Reshaping a nanobody against a DUF6973 domain

The starting design is a 112-residue nanobody, modelled against a DUF6973 domain-containing protein from Flavobacteriaceae, where it lies across a patch of helix and loop.

Target sequence: MQHLPFILPTYRATKSCMIVSTANFGRAHYKNGPANAFRHAYWNYAIAKACEKYSTNTKKIVSWTKDITDWHEFAFPNRELAKVMDCHNNLVGLVTYQEQSFSTSEEAINYFLELAENSVKIKHSNETKNLKYSLVHITASDER

Starting nanobody: EVQLVESGGGLVQAGGSLRLSCVASGIIVSKSVIAWYRQPPGNERDWVATITRHFIDYADSVKGRFTVSRDNAKNTLYLQMNSLEPEDTATYYCWDGKNDIWGQGTLVTVSS

The two are predicted to dock like this:
């Protein structure tokens, strides 16, 4: 199947996600805290939502979004715990796209801001498996 | 300071029911990520259920038998446990995910 129609909305959504993340958190979303958790989850939601202009096939949209964001996590090496955190938060964004309805992008942004405010600190990779609807983060000491 | 206090544990026959309580202070239960865990004798803690502001999620082993609910006026989380089996014997804990705070636990023993 061709994925060419999804490339442009993916680029635009990624750019918008960075703008939204910086507007809400300044530079904090580049660190492994709650702001980063927001960026990863909203990124997946925004890509999937933007792709709706080009397809009504939700399974294809979700598969594309997951492939792109998983590739990003693979291509940019990180410590194992940070990678687990990022992959988990990506998945929460996709689950939200599949299971929630928002009338505006602002409503979606506010939802993810609330999840980030209540994100769960993890110390071990196995701590994400039971947090399907919650964002996670690690401390600065775990970044090293 | 966040504090969680579980109660309601006891001895019950298989097929019976119990309701556990988790009374919270220092957090607002209706806005928090709180989970029930259980630790069977001699084993690691197992996840039971998580409640957030928006969702409740259950472990497969308890779906349909256990129900999480809240009383916001009392800042209290409940775990209603029905159709209890001996495999449900454990110390049950509530956990505040944001602050990583655990209660002291309440023991549930299910006899054959």
């Amino acid at each position: 199947m061709q994925h060419l129609p999804f490339i442009l909305p993916t680029y635009r959504a990624t750019k918008s996600c960075m703008i939204v993340s910086t507007a809400n958190f300044g530079r904090a979303h580049y660190k492994n805290g709650p702001a980063n958790a927001f960026r990863h989850a909203y990124w997946n939601y925004a890509i999937a939502k933007a792709c709706e202009k080009y397809s009504t096939n939700t399974k294809k949209i979700v598969s594309w979004t997951k492939d792109i964001t998983d590739w990003h996590e693979f291509a940019f090496p990180n410590r194992e715990l940070a990678k687990v955190m990022d992959c988990h938060n990506n998945l929460v964004g996709l689950v939200t796209y599949q299971e929630q309805s928002f009338s505006t992008s602002e409503e979606a942004i506010n939802y993810f801001l609330e999840l980030a405010e209540n994100s769960v600190k993890i110390k071990h990779s196995n701590e994400t498996k039971n947090l399907k609807y919650s964002l996670v983060h690690i401390t600065a000491s775990d970044e090293r | 300071e966040v504090q969680l206090v579980e109660s309601g544990g006891g001895l019950v026959q298989a097929g019976g029911s119990l309701r556990l309580s988790c009374v919270a202070s220092g957090i607002i239960v209706s806005k928090s990520v709180i989970a029930w865990y259980r630790q069977p004798p001699g084993n690691e803690r197992d996840w039971v259920a998580t409640i957030t502001r928006h969702f409740i999620d259950y472990a497969d082993s308890v779906k349909g038998r256990f129900t999480v609910s809240r009383d916001n006026a009392k800042n209290t989380l409940y775990l209603q446990m029905n159709s209890l089996e001996p495999e449900d014997t454990a110390t049950y804990y509530c956990w505040d995910g944001k602050n990583d705070i655990w209660g002291q636990g309440t023991l549930v023993t299910v006899s054959s």

Residues are numbered sequentially along each chain, not by an antibody scheme. The binder's CDR2 loop supplies much of the contact: Arg53 forms a salt bridge with target Glu114, His54 meets target Tyr111 and Glu114, Phe55 rests on target Gln100 and Tyr133, and Asp57 also touches Tyr133. Val33 in CDR1 and Trp95 in CDR3 share target Val120. Lys98 in CDR3 pairs with target Glu117, and framework Trp47 lies against target Asn130.

All structures and binding verdicts here come from computation, not experiment. Each round makes mutations in the template, the best nanobody so far, and is ranked against it.

1. What happens if we change histidine 54 to tyrosine and aspartate 57 to phenylalanine? Result: the design ranks higher and becomes the template. Tyr54 gives up histidine's hydrogen bond to target Glu114 but spreads across target Asn110, Tyr111 and Glu114. Phe57 keeps the contact with target Tyr133. The pose shifts, moving binder Val33 from target Val120 to Asn118 and letting binder Tyr37 and Glu44 reach the target's Asn130 backbone and Lys129. Broader aromatic packing may help, though neither mutation is tested alone.

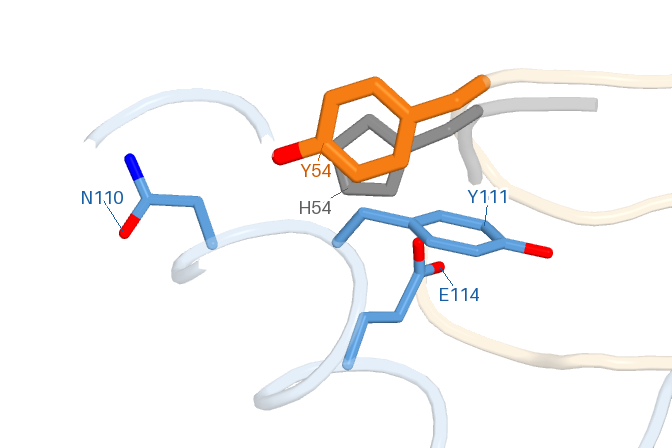
Histidine 54 to tyrosine near target Asn110, Tyr111 and Glu114, with the old binder laid onto the new pose; in close-ups the old side chain is gray, the new one orange and the target blue. Only one of the repeated predictions is pictured each time, with dashes for its possible hydrogen bonds; some don't hold up in repeat predictions, and the text doesn't count them.

2. What about serine 32 to aspartate with tyrosine 54 to arginine? Result: this pair ranks higher, and both are carried forward. Position 32 only grazes target Asn118, before and after. Arg54 leaves tyrosine's partners to lie against target Phe102 and form a salt bridge with Glu107, while binder Lys31 gains a backbone hydrogen bond to target Asn118. A long, positive side chain reaching an acid is a plausible reason, but the two mutations share the credit.

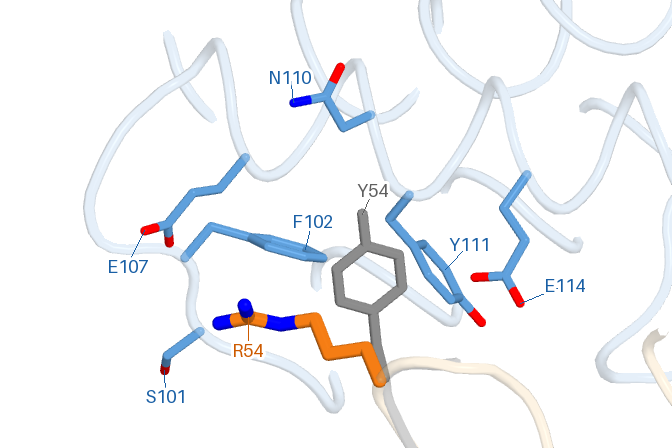
Tyrosine 54 to arginine, with target Phe102, Glu107 and Tyr111.

3. How does the template take aspartate 32 to glutamate, arginine 53 to leucine, phenylalanine 55 to tryptophan and phenylalanine 57 to tyrosine? Result: it ranks far lower, and no reliable pose emerges. Leucine cannot reproduce Arg53's salt bridge with target Glu114, and tryptophan may be too bulky where Phe55 sits among target Gln100, Phe102 and Tyr111. With four mutations, these remain guesses.

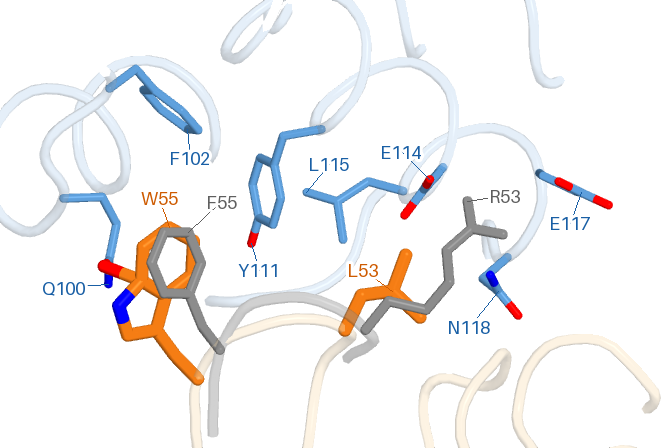
Phenylalanine 55 to tryptophan and arginine 53 to leucine, with target Gln100, Phe102, Tyr111 and Glu114.

4. Suppose we change aspartate 32 to threonine, isoleucine 34 to methionine, arginine 54 to histidine and isoleucine 56 to threonine? Result: the variant ranks far lower. It adopts a different pose, with His54 hydrogen bonding to target Glu114 in place of arginine's contacts with Phe102 and Glu107. The other three new residues make no lasting contact with the target, so any effect of theirs is probably indirect.

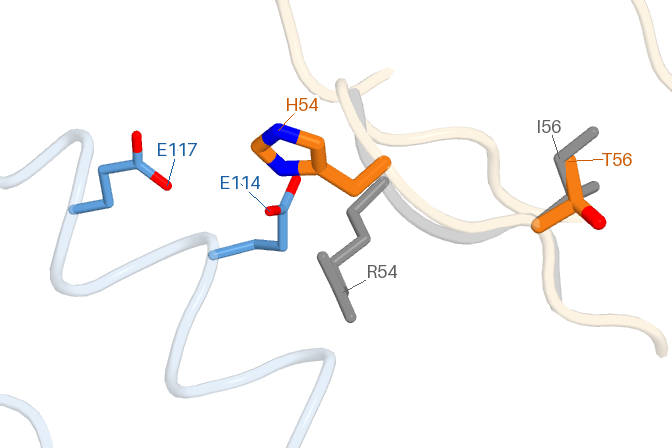
Arginine 54 to histidine and isoleucine 56 to threonine near target Glu114 and Glu117, with the old binder laid onto the new pose.

5. What follows from threonine 52 to valine with arginine 54 to histidine? Result: a far lower rank, with the binder's placement uncertain. In the template, Thr52 rests on target Tyr111 and Arg54 pairs with target Glu107. The mutations remove a hydroxyl from the first position, and length and a dependable charge from the second. Either loss could matter.

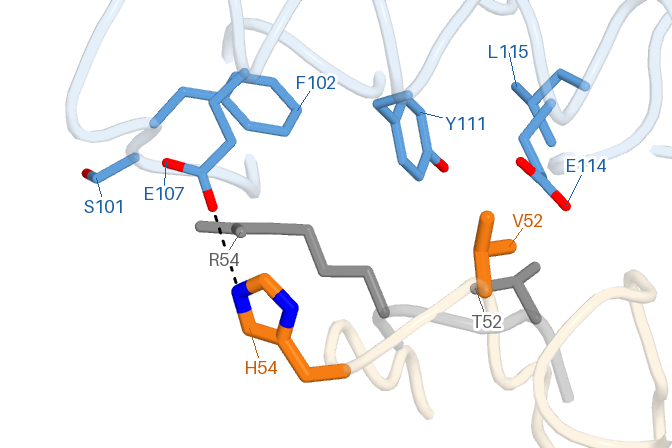
Arginine 54 to histidine and threonine 52 to valine, with target Phe102, Glu107 and Tyr111.

6. And valine 33 to proline with phenylalanine 55 to lysine? Result: these rank far lower, leaving no trustworthy pose. Val33 has a backbone hydrogen bond to target Asn118, and proline lacks the amide hydrogen to donate such a bond. Lysine removes the ring that sits against target Gln100, Phe102 and Tyr111. Both could unsettle this template's arrangement.

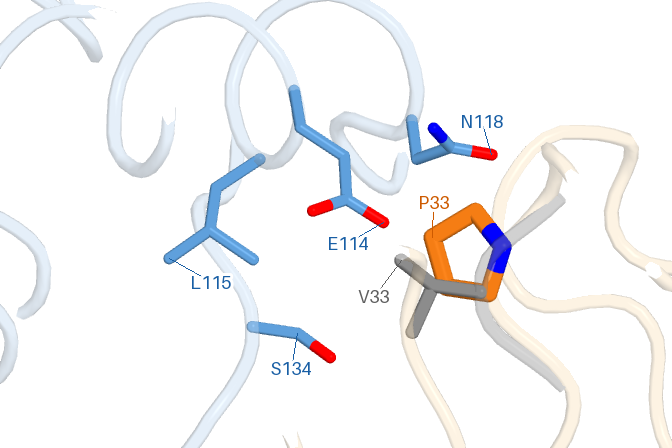
Valine 33 to proline, laid onto the template's pose, with target Leu115, Asn118 and Ser134.

7. Where do lysine 31 to arginine and phenylalanine 57 to arginine lead? Result: the design ranks far lower and cannot be placed with confidence. Lys31 bonds to target Asn118 through its backbone, which arginine could also do. Suspicion therefore leans toward Arg57, which replaces a ring against target Tyr133 with a positive charge near target Lys132.

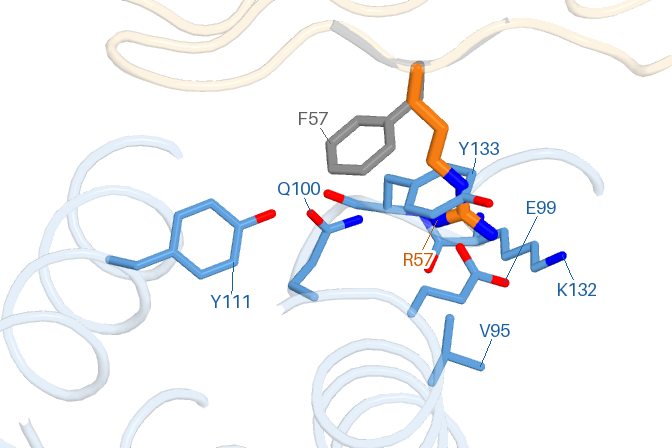
Phenylalanine 57 to arginine, laid onto the template's pose, with target Glu99, Lys132 and Tyr133.

8. In CDR3, what comes of glycine 97 to alanine and lysine 98 to aspartate? Result: the pair ranks far lower, without a dependable pose. Gly97 only brushes target Val120, and Lys98 lies against target Asn118. Alanine may restrict the loop's backbone, while aspartate may be repelled by nearby target Glu117.

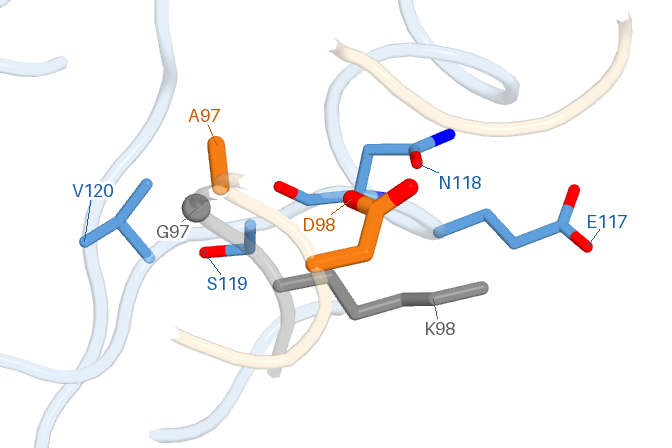
Lysine 98 to aspartate and glycine 97 to alanine, laid onto the template's pose, with target Glu117, Asn118 and Val120.

9. What if we combine aspartate 32 to threonine, arginine 53 to lysine, phenylalanine 55 to asparagine and phenylalanine 57 to leucine? Result: the combination ranks far lower, and its pose is unresolved. Lysine keeps Arg53's charge but not the flat, hydrogen-bonding tip that suits target Glu114. Two rings also disappear from the surface formed by target Phe102, Tyr111 and Tyr133. No single mutation can be blamed.

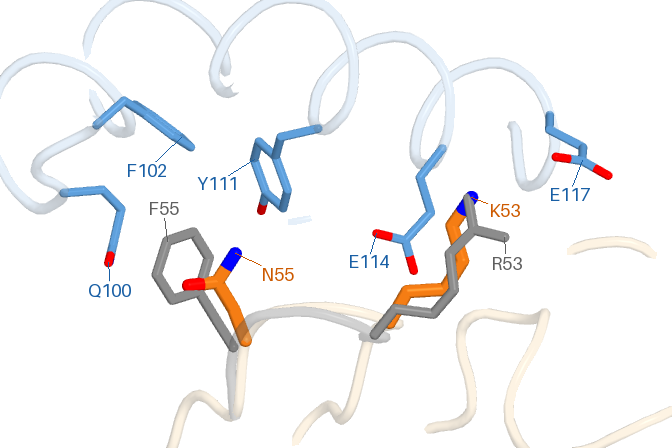
Arginine 53 to lysine and phenylalanine 55 to asparagine, laid onto the template's pose, with target Phe102, Tyr111 and Glu114.

10. What does threonine 52 to valine do alone? Result: it ranks far lower, with no convincing placement. This swap of a hydroxyl for a methyl beside target Tyr111 is thus enough to upset this template. The two side chains are nearly the same size, and the contacts do not explain so large an effect.

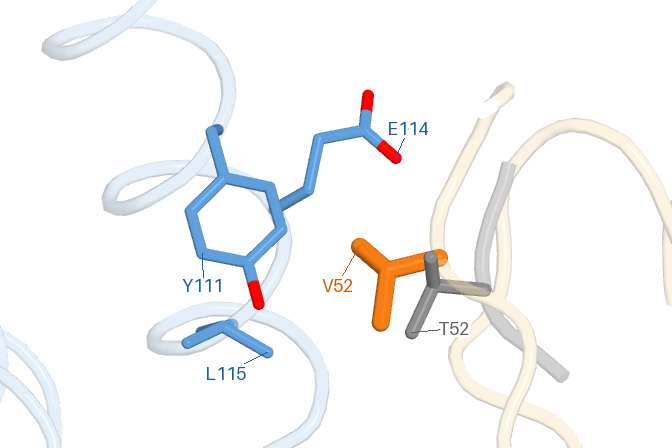
Threonine 52 to valine, with target Tyr111, Glu114 and Leu115.

11. What about threonine 52 to valine, arginine 54 to histidine, phenylalanine 55 to lysine and phenylalanine 57 to aspartate together? Result: the design ranks higher, and all four enter the template. The pose shifts. Val52 moves from target Tyr111 to Tyr133 and Ser134, and His54 hydrogen bonds to target Gln100. Lys55 forms a salt bridge with target Glu99 and leans on Tyr133, while Asp57 meets target Lys132 and Tyr133. Binder Val33 leaves target Asn118 for Val120 and Ser134, and Thr50 replaces Tyr37 in bonding to the target's Asn130 backbone. Only the mutations at 55 and 57 separate this design from round 5, so their charges plausibly favor a pose in which valine fits.

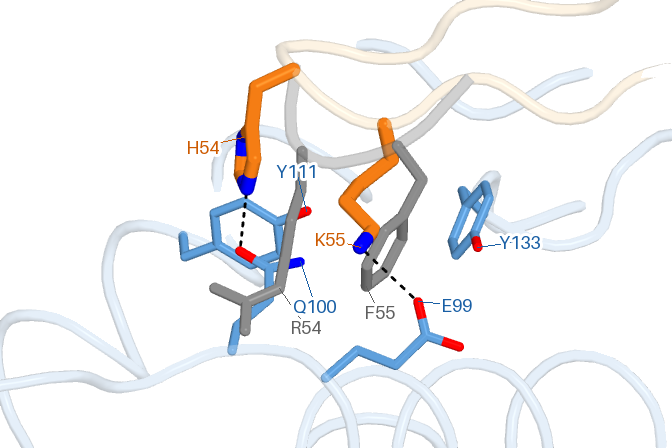
Phenylalanine 55 to lysine and arginine 54 to histidine near target Glu99, Gln100 and Tyr133, with the old binder laid onto the new pose.

12. How do aspartate 32 to serine, valine 33 to serine, valine 52 to threonine and asparagine 99 to serine fare? Result: they rank far lower. Ser33 and Thr52 only skim the patch of target Val120, Tyr133 and Ser134 that the two valines cover, and Ser32 and Ser99 make no stable contact. The salt bridge from binder Arg53 to target Glu114 also goes. Polar replacements for both valines probably loosen the fit.

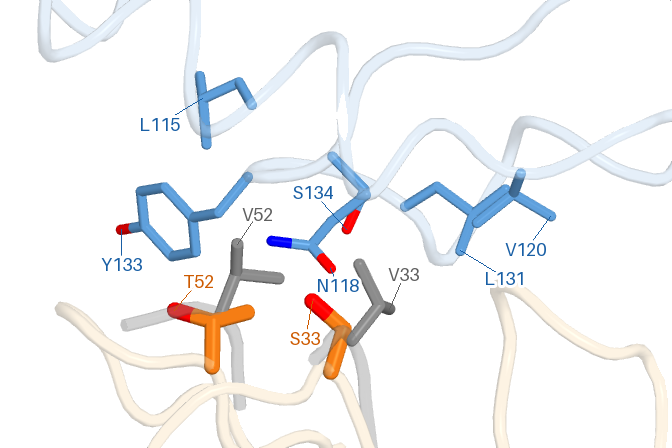
Valine 33 to serine and valine 52 to threonine, with target Val120, Tyr133 and Ser134.

13. What is the effect of arginine 53 to asparagine with glycine 97 to phenylalanine? Result: the variant ranks far lower and finds no credible pose. Asparagine is short and neutral, whereas Arg53 lies along target Tyr111 and pairs with Glu114. Phenylalanine adds a large ring beside target Val120, where glycine may leave little spare room. Either could be responsible.

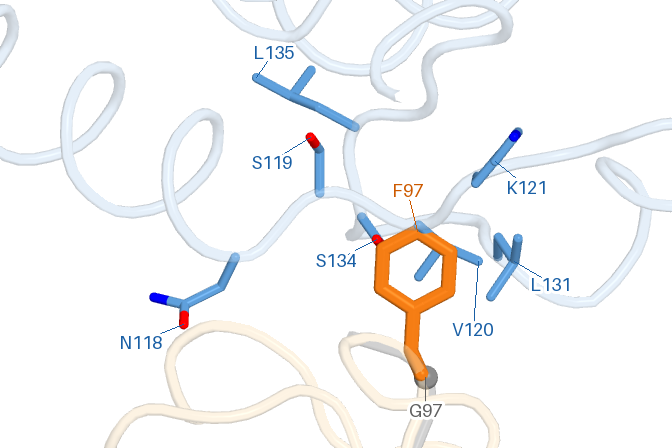
Glycine 97 to phenylalanine, laid onto the template's pose, with target Val120, Leu131 and Ser134.

14. What happens with lysine 31 to threonine? Result: the design ranks about level, and the template keeps lysine. The salt bridge to target Glu114 disappears, but Thr31 packs against that residue and makes a backbone hydrogen bond to target Asn118. The charge seems replaceable, perhaps because binder Arg53 already pairs with the same acid.

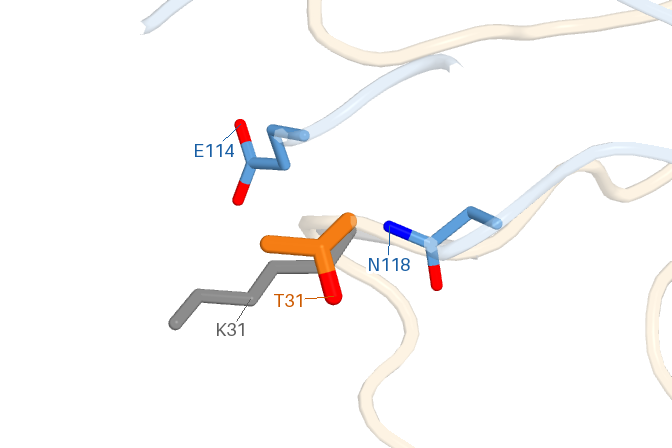
Lysine 31 to threonine, with target Glu114 and Asn118.

15. And valine 33 to histidine with histidine 54 to serine? Result: this pair ranks far lower. His33 keeps valine's partners, adds target Leu131 and hydrogen bonds to Ser134, while Ser54 loses the hydrogen bond to target Gln100. Binder Thr50, Val52 and Arg53 each lose a contact too. The bulkier residue at 33 may push its neighbors away, though Ser54 could contribute.

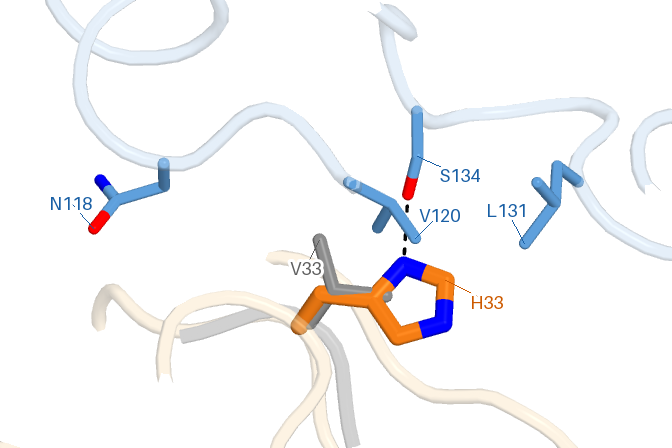
Valine 33 to histidine, with target Val120, Leu131 and Ser134.

16. What does aspartate 57 to asparagine do? Result: it ranks lower. Both side chains touch target Lys132 and Tyr133, so the contacts show no difference. With shape nearly constant, the likely explanation is that negative charge helps beside Lys132 in this pose, even without a defined salt bridge.

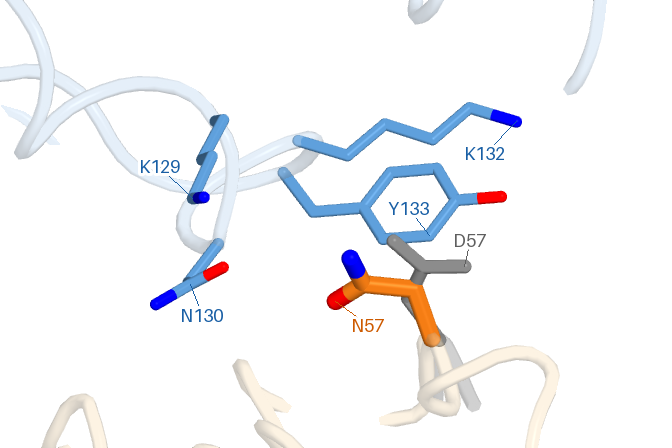
Aspartate 57 to asparagine, with target Lys132 and Tyr133.

17. How about valine 52 to threonine by itself? Result: the rank is far lower. Thr52 retains target Tyr133 but loses Ser134, and binder His54 swings from target Gln100 to Tyr111 and Glu114. Round 10 penalizes the opposite swap, so the preference seems to depend on the setting: threonine suits the earlier pose, and valine suits this one.

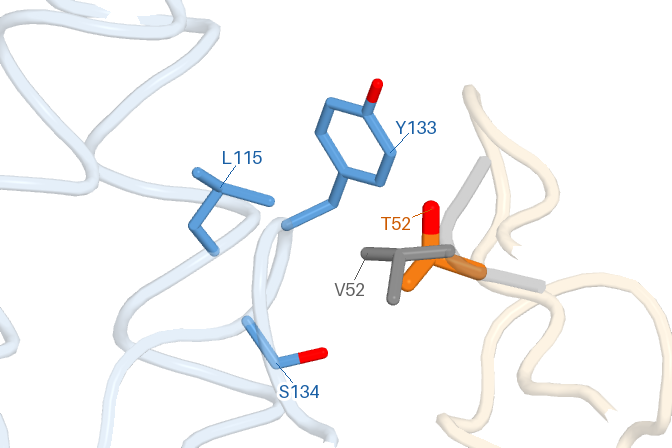
Valine 52 to threonine, with target Leu115, Tyr133 and Ser134.

18. What does valine 33 to proline do by itself? Result: the design ranks higher and becomes the template. Pro33 keeps target Val120 and Ser134 and adds Asn118, while binder Lys31 gains packing against target Glu114. Unlike in round 6, Val33 here has no backbone hydrogen bond to the target to lose. Proline's compact ring may fill the space while stiffening CDR1.

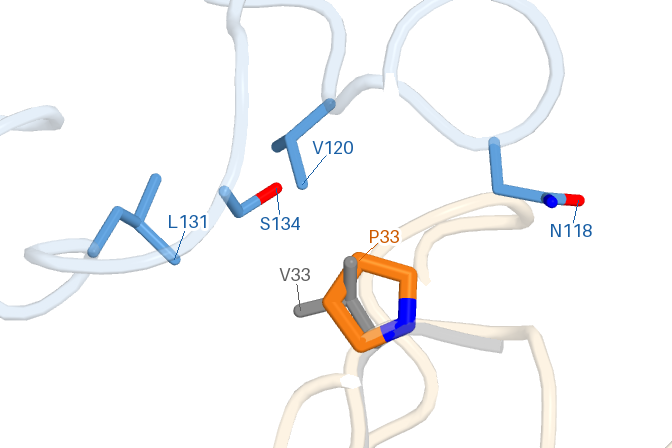
Valine 33 to proline, with target Asn118, Val120 and Ser134.

The round 18 design is the best overall, ranking far higher than the start, with a confidently predicted interface. It differs from the start by serine 32 to aspartate, valine 33 to proline, threonine 52 to valine and phenylalanine 55 to lysine. His54 and Asp57 have returned to their starting identities.

Final nanobody: EVQLVESGGGLVQAGGSLRLSCVASGIIVSKDPIAWYRQPPGNERDWVATIVRHKIDYADSVKGRFTVSRDNAKNTLYLQMNSLEPEDTATYYCWDGKNDIWGQGTLVTVSS

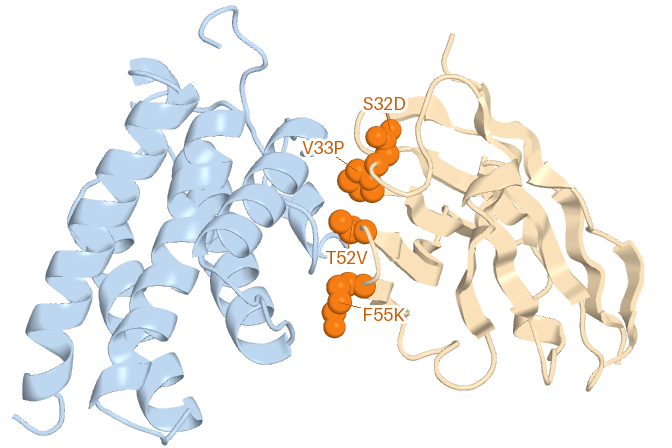
The whole final complex, with the target pale blue, the binder pale orange and the side chains that differ from the start as orange spheres.

So what does this target want from a binder? The predictions favor compact, nonpolar side chains at two positions: Pro33 against target Asn118, Val120 and Ser134, and Val52 against target Tyr133 and Ser134. Around them they favor matched charges, with Arg53 at target Glu114, Lys55 at target Glu99 and Asp57 beside target Lys132. Binder Lys31 also pairs with Glu114, but threonine serves about as well. The rest of the modelled interface comes from the binder's Trp47 and Thr50 at target Asn130, Trp95 on target Val120 and Leu131, and Lys98 hydrogen bonding to target Asn118.

In this pose, the predictions argue against threonine at 52 and against neutralizing Asp57. Serine or histidine at 33, replacing Arg53, enlarging Gly97 and making 98 acidic also look unfavorable, though each is seen only alongside other mutations. Above all, the predictions favor residues that suit one another and the pose, since the same mutation can rank far lower in one template and higher in another.